The target is a NUMOD4 domain-containing protein from the Bacillus cereus group.

Target sequence: MNEIWRDIESYEGYYQISNDRKVRSLDRKDKNGRNLKGKIKTLHDSPYSFEIVRLCKDGEAKNHKVADLFKKAFPNLPYPKHNI

Starting binder: LKRRMALLVIPEYGEDGNLYLIFVDRNGDDKSIKFSDFIAEAKEAKRRGKSSAKLRLTKGDRSMDIEMSLENALRVIRAARKGVSVSVEVILLN

Predicted complex (target, then binder):
């Protein structure tokens, strides 16, 4: 399957989500002009049956349900589940 | 009036360079405590012979008081030192 990355709403230029339910930060400059390399973000399994990712914008970190981000970015795809 | 709840605990460095424990509830809302303060409270409870620690979690002007068993506090400390998240059950205090 070809990996597709789409911008996360309200985080354009900062974070993207893939059709394989991966989240990445993008290459960018910090407030001091230093280059920050994009990285795959850690997803956190919650005790409430949903995964959370923490996204930072404008100095504020917020929790997001990955399923909500995925549904907005890929409204016609089913949410992928971990293979066990 | 003791309410049990599960919290996801995420270790995260703040802009001040300190390690924080971010406690996330079922609604996705979070409050935090410095890891150093968490350790201090757990050690004090153990020194006093208690089986649980009382912790104040904050976000801005809001706070939440919880009680956590020392067993769960140790699980949190071990996870935080590995840089990984963990879920624990706590008692919400009013």
């Amino acid at each position: 399957m070809n990996e597709i990355w789409r911008d996360i709403e309200s985080y354009e230029g900062y974070y993207q989500i893939s059709n394989d339910r991966k989240v990445r930060s993008l290459d960018r400059k910090d407030k001091n002009g230093r280059n920050l390399k994009g990285k795959i973000k850690t997803l956190h399994d919650s005790p409430y049956s949903f995964e959370i990712v923490r996204l930072c914008k404008d100095g504020e970190a917020k929790n997001h349900k990955v399923a909500d981000l995925f549904k907005k970015a890929f409204p016609n795809l089913p949410y992928p589940k971990h293979n066990i | 009036l003791k309410r049990r709840m599960a919290l996801l605990v995420i270790p995260e460095y703040g802009e001040d360079g300190n390690l924080y424990l971010i406690f996330v509830d079922r609604n996705g809302d979070d409050k935090s405590i410095k890891f150093s303060d968490f350790i201090a409270e757990a050690k004090e409870a153990k020194r006093r012979g208690k089986s649980s620690a009382k912790l104040r979690l904050t976000k801005g002007d809001r706070s939440m008081d919880i009680e956590m068993s020392l067993e769960n506090a140790l699980r949190v400390i071990r996870a935080a030192r590995k840089g990984v998240s963990v879920s624990v059950e706590v008692i919400l205090l009013n």

All structures and binding effects described here are computed, not measured.

## Step 1: A6S/D25R

Binder A6, in strand 1, rests against target P47 and makes a backbone hydrogen bond with Y48, while D25, in strand 2, only grazes Y48. With A6S/D25R, the predicted complex is tighter, and this design becomes the incumbent. Both new residues keep the old contacts, and binder V24 gains a backbone hydrogen bond to Y48. That bond may help, but neither substitution can be credited alone.

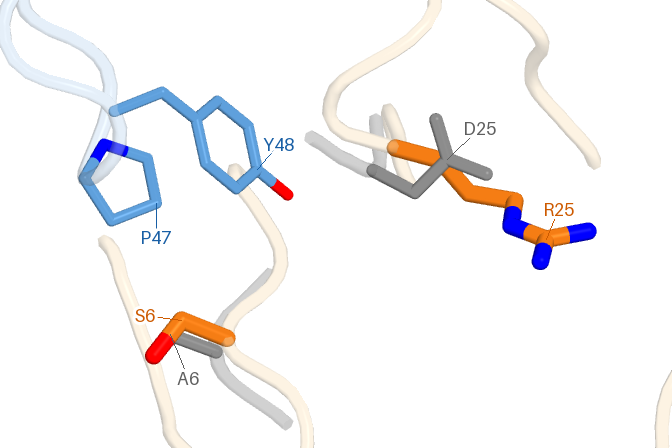
A6S/D25R beside target P47 and Y48, with old side chains gray, new ones orange and target residues blue. The close-ups each come from a single predicted structure, whose polar contacts are dashed; a bond that most other predictions lack is treated as absent in the text.

## Step 2: L74E

Binder L74, in helix 2, has no lasting contact with the target. Relative to the incumbent, L74E is predicted to enhance affinity, and it is carried forward. The glutamate makes no steady contact either, so the interface offers no explanation.

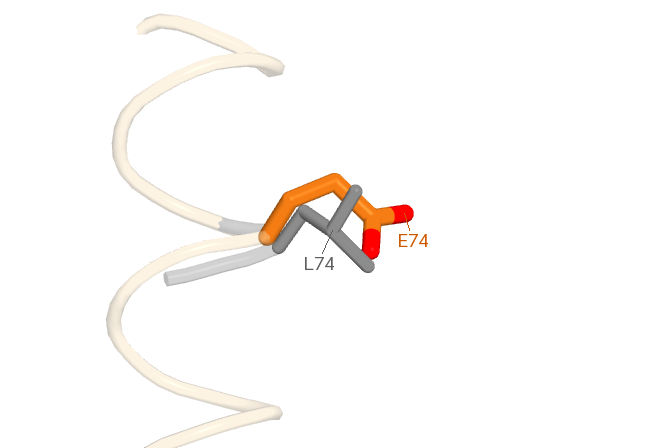
L74E, with no target residue close enough to draw.

## Step 3: R26K/G28L

Binder R26, in a loop, lies against target Y48 and makes a backbone hydrogen bond with it. G28, in strand 3, makes one with target N63. The R26K/G28L binder is a far weaker predicted hit, and the incumbent stays. K26 touches Y48 and F50 but loses the hydrogen bond. L28 keeps its bond and meets F50, I52, N63, H64 and K65. Elsewhere, binder E12 stops packing against R54 and S85 leaves H44, suggesting that the new packing disturbs the wider fit.

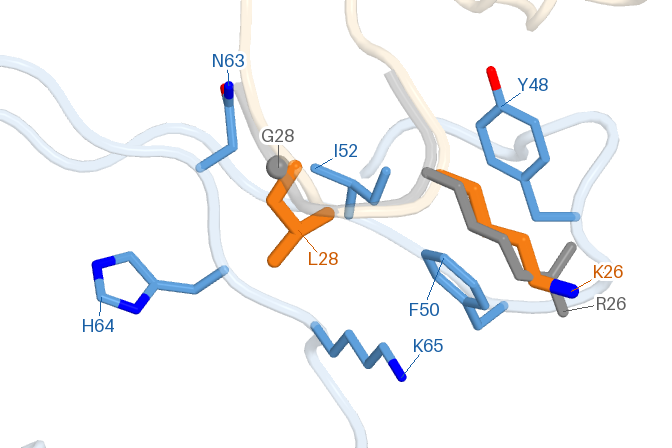
R26K/G28L with target Y48, F50, I52, N63, H64 and K65.

## Step 4: D30S/S36A

Binder D30, in strand 3, forms a salt bridge with target R54 and a hydrogen bond with N63; S36, in helix 1, sits off the interface. When D30S/S36A is introduced, the modelled complex is much weaker, and the pair is dropped. No reliable binding arrangement emerges. I suspect the lost charge, though this step cannot separate the substitutions.

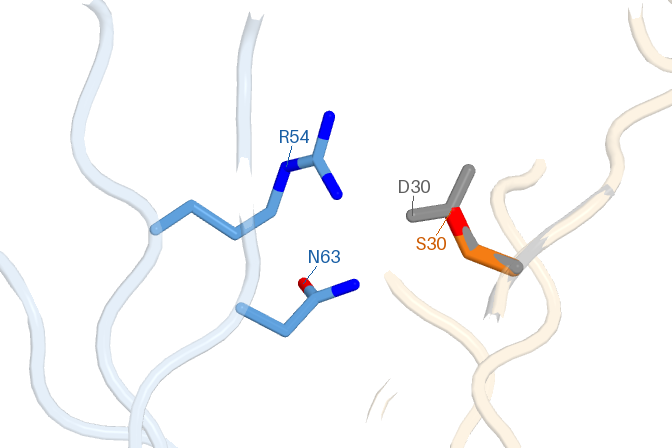
D30S laid onto the earlier design's pose, with target R54 and N63.

## Step 5: R26K

Here only binder R26 changes, the loop residue that leans on and hydrogen-bonds to target Y48. R26K is predicted to reduce affinity and is not kept. Lysine still touches Y48, but the backbone bonds from both position 26 and V24 disappear. Positive charge is apparently not enough; arginine's flat guanidinium may sit better against the aromatic ring.

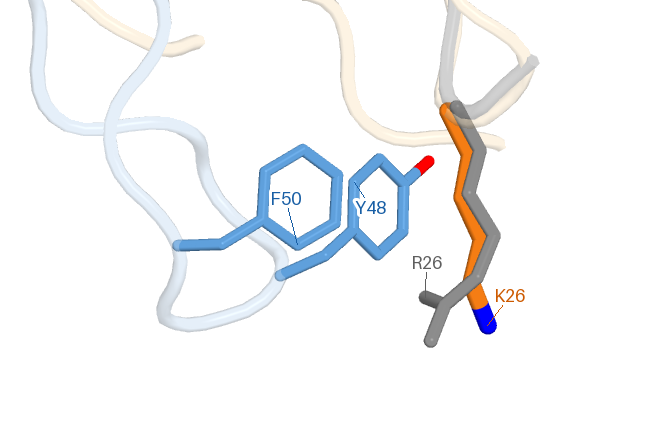
R26K with target Y48 and F50.

## Step 6: N18Y/G28L/F35L

Binder N18, in strand 2, and F35, in helix 1, make no steady target contacts, while G28 has its backbone bond to N63. The N18Y/G28L/F35L binder is a much weaker predicted hit than the incumbent and is set aside. Its placement on the target is uncertain, leaving no contacts to interpret.

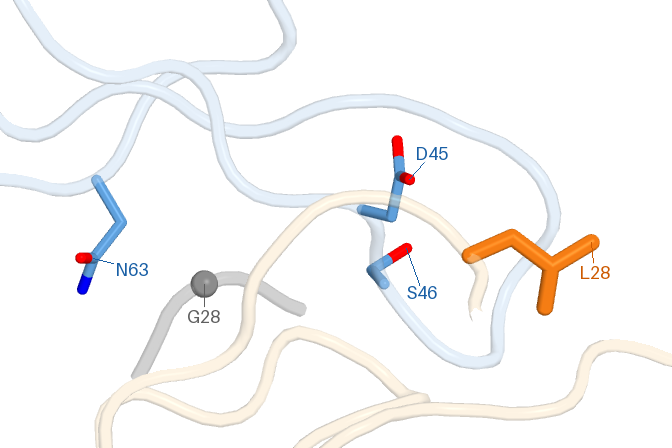
G28L laid onto the earlier design's pose, with target D45, S46 and N63.

## Step 7: G28S

Binder G28 engages target N63 through its backbone alone. With G28S, the computed complex is far weaker, so glycine stays. The variant finds no dependable pose. Perhaps, in this background, even a small side chain upsets how strand 3 lies against the target.

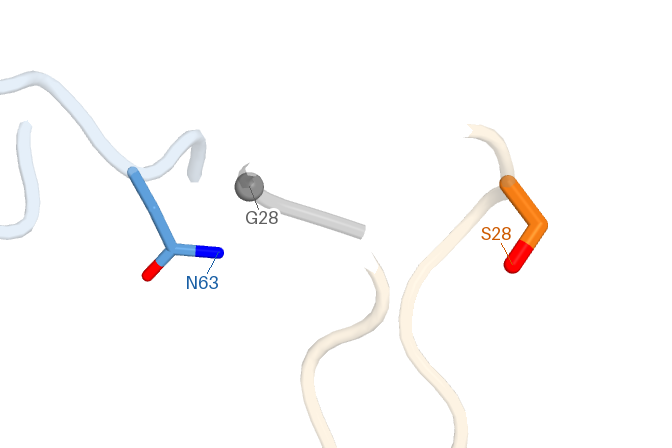
G28S laid onto the earlier design's pose, with target N63.

## Step 8: R81K

Binder R81, in helix 2, has no persistent target contact. R81K is predicted to leave affinity about the same, and the incumbent stands. Lysine also stays off the interface and conserves the charge, which probably explains the indifference.

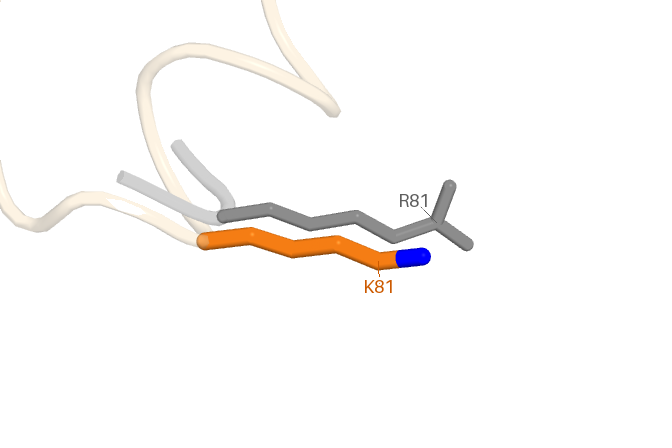
R81K, with no target residue within drawing range.

## Step 9: D30S

Binder D30, the partner of target R54 and N63, now changes alone. The D30S binder is a far weaker predicted hit and is discarded. Again there is no trustworthy pose, so S36A is not needed for the loss in step 4. Serine is short and neutral, and presumably cannot replace a carboxylate that serves two partners.

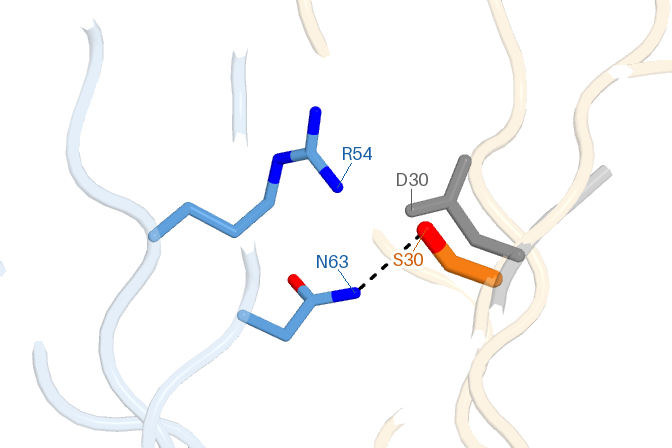
D30S with target R54 and N63.

## Step 10: G28L/R81K

This pair replaces binder G28, bonded to target N63, and R81, away from the interface. When G28L/R81K is introduced, the predicted complex is much weaker, and neither substitution is retained. The binder has no well-defined placement. Since R81K alone changes little, suspicion falls on the leucine.

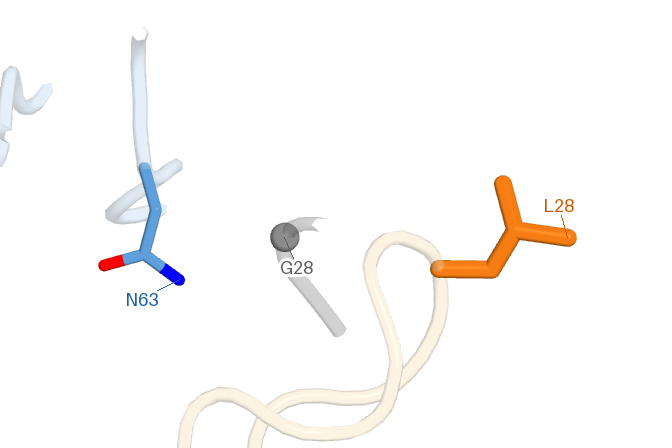
G28L laid onto the earlier design's pose, beside target N63.

## Step 11: G28L

Binder G28, with its single backbone bond to target N63, is the only position changed. G28L is predicted to reduce affinity sharply, and the incumbent remains. Leucine keeps that bond and packs against F50, I52, N63, H64 and K65. However, binder S6 loses its bond to Y48, and S85 trades its H44 contacts for a hydrogen bond to the D45 backbone. This binder seems to accommodate the bulk only by shifting its other anchors.

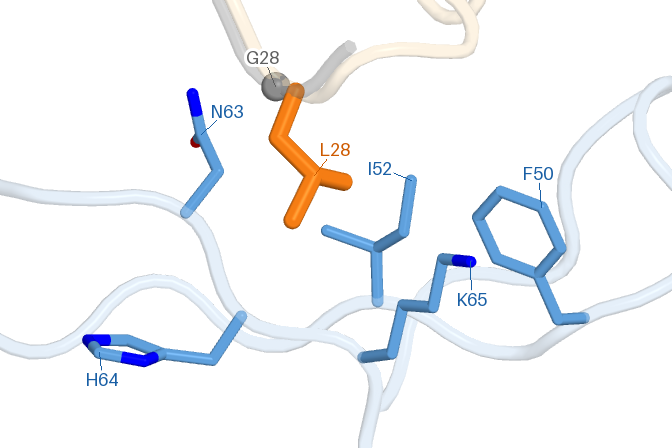
G28L among target F50, I52, N63, H64 and K65.

## Step 12: N18Y/K31Y/F35L

Binder N18, K31 and F35 lie in strand 2, strand 3 and helix 1, none in steady contact with the target. The N18Y/K31Y/F35L binder is a stronger predicted hit and becomes the incumbent. The new side chains also stay off the interface, so contacts do not explain the gain. An effect on the binder's own fold is possible, but cannot be assigned to one substitution.

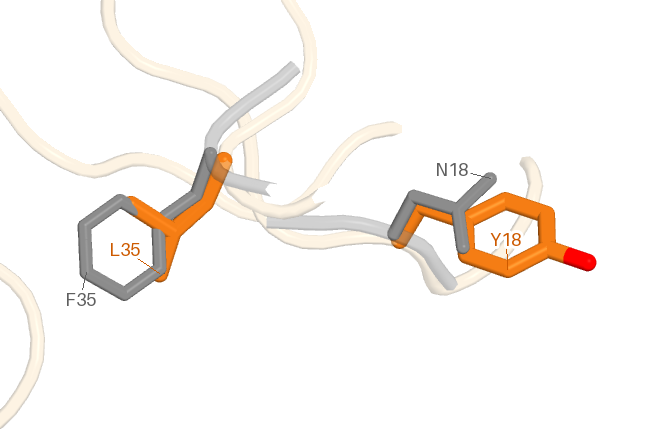
N18Y and F35L, with no target residue near enough to show.

## Step 13: G28L

In the new incumbent, binder G28 still offers only its backbone bond to target N63. With G28L, the modelled complex is tighter, and the leucine is carried forward. It keeps the bond and covers the same patch as in step 11, where hydrophobic F50 and I52 suit it. This time the Y48 and H44 contacts survive, and only the packing of binder L8 against S46 is lost.

The step 12 substitutions apparently let the binder accept leucine without slipping. Step 6 lacks only K31Y, which implicates Y31, on the same strand, though it is never tested without Y18 and L35.

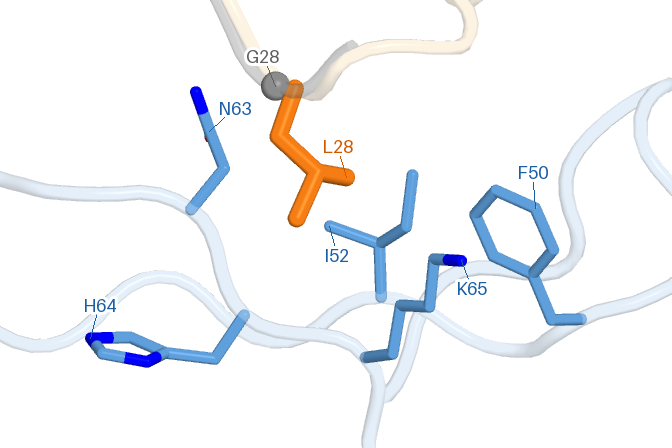
G28L against target F50, I52, N63, H64 and K65.

## Step 14: I91D

Binder I91, in strand 6, makes no regular contact with the target. I91D is predicted to roughly preserve affinity and is not adopted. Aspartate stays clear of the target too, which is probably why so drastic a chemical change matters so little.

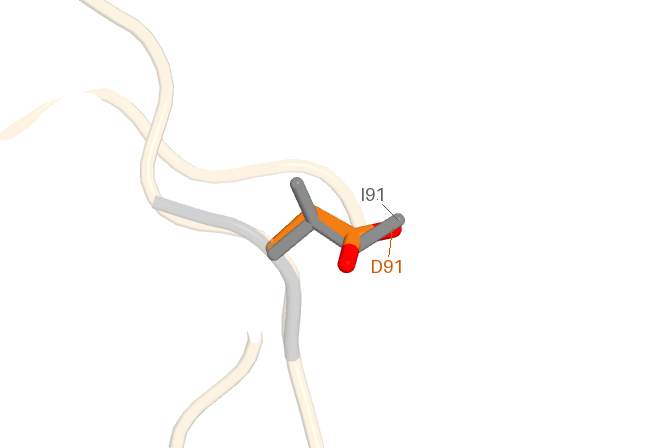
I91D, with no target residue close enough to appear.

## Step 15: R25D

Binder R25, which only brushes target Y48, reverts to its starting identity. The R25D binder is a comparable predicted hit, so the incumbent keeps arginine. Aspartate brushes Y48 likewise, and neighbouring R26 loses its backbone bond to Y48 without evident cost. Charge at position 25 seems unimportant here.

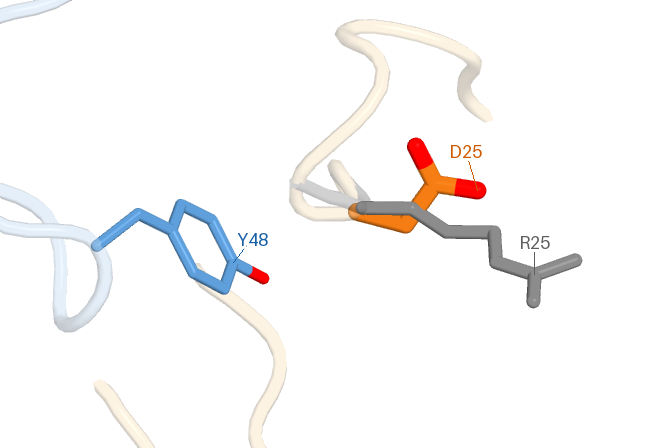
R25D beside target Y48.

## Step 16: S6A

Binder S6 sits against target P47 and makes a backbone hydrogen bond with Y48. When S6A is introduced, the predicted complex is essentially no different, and serine stays. Alanine keeps both contacts, and binder L8 regains S46. The hydroxyl looks dispensable, and neither step 1 substitution appears individually necessary in this background.

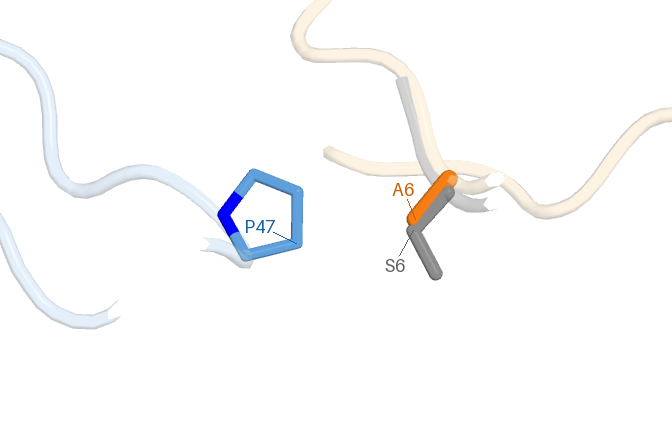
S6A beside target P47.

## Step 17: R26L

Binder R26 still lies against target Y48 and makes its backbone bond there. R26L is predicted to reduce affinity greatly and is rejected. Leucine holds no steady target contact, the binder shifts, and L28 loses K65. Since step 15 loses the hydrogen bond harmlessly, the side chain probably matters more: lysine partly replaces arginine against Y48, while shorter, branched leucine does not.

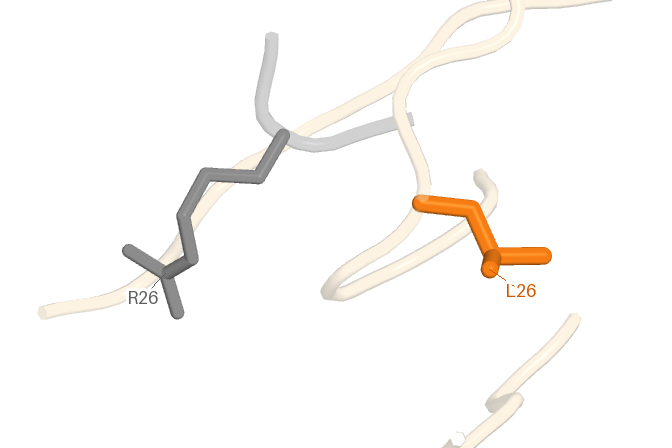
R26L, with the old binder laid onto the new pose and no target residue close enough to draw.

## The final design

The best design is the step 13 incumbent, carrying A6S/N18Y/D25R/G28L/K31Y/F35L/L74E. It is predicted to bind far better than the start, with a confidently modelled interface.

Final binder: LKRRMSLLVIPEYGEDGYLYLIFVRRNLDDYSIKLSDFIAEAKEAKRRGKSSAKLRLTKGDRSMDIEMSLENAERVIRAARKGVSVSVEVILLN

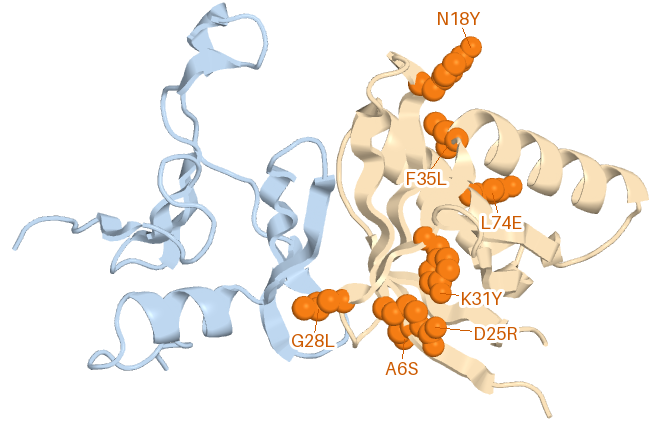
The final complex, target pale blue and binder pale orange, with side chains that differ from the start as orange spheres.

The predictions favor a binder that holds target Y48, R54 and N63 together. That means arginine at binder position 26 against Y48, aspartate at 30 for R54 and N63, and a small residue, alanine or serine, at 6 against P47. Leucine at 28 suits the F50/I52 patch, but is favored only with Y18/Y31/L35 in place; without that set, glycine is preferred.

Other binder contacts are present but never varied: L8 on target I52, I10 on H44 and R54, I22 and the E12 salt bridge on R54, V24 on Y48 and N63, S85 on H44, and S87 on P47. Binder positions 25, 81 and 91 tolerate the changes tried. The predictions argue against serine at 28 or 30, lysine or leucine at 26, and added bulk that costs the existing hold on H44 and Y48.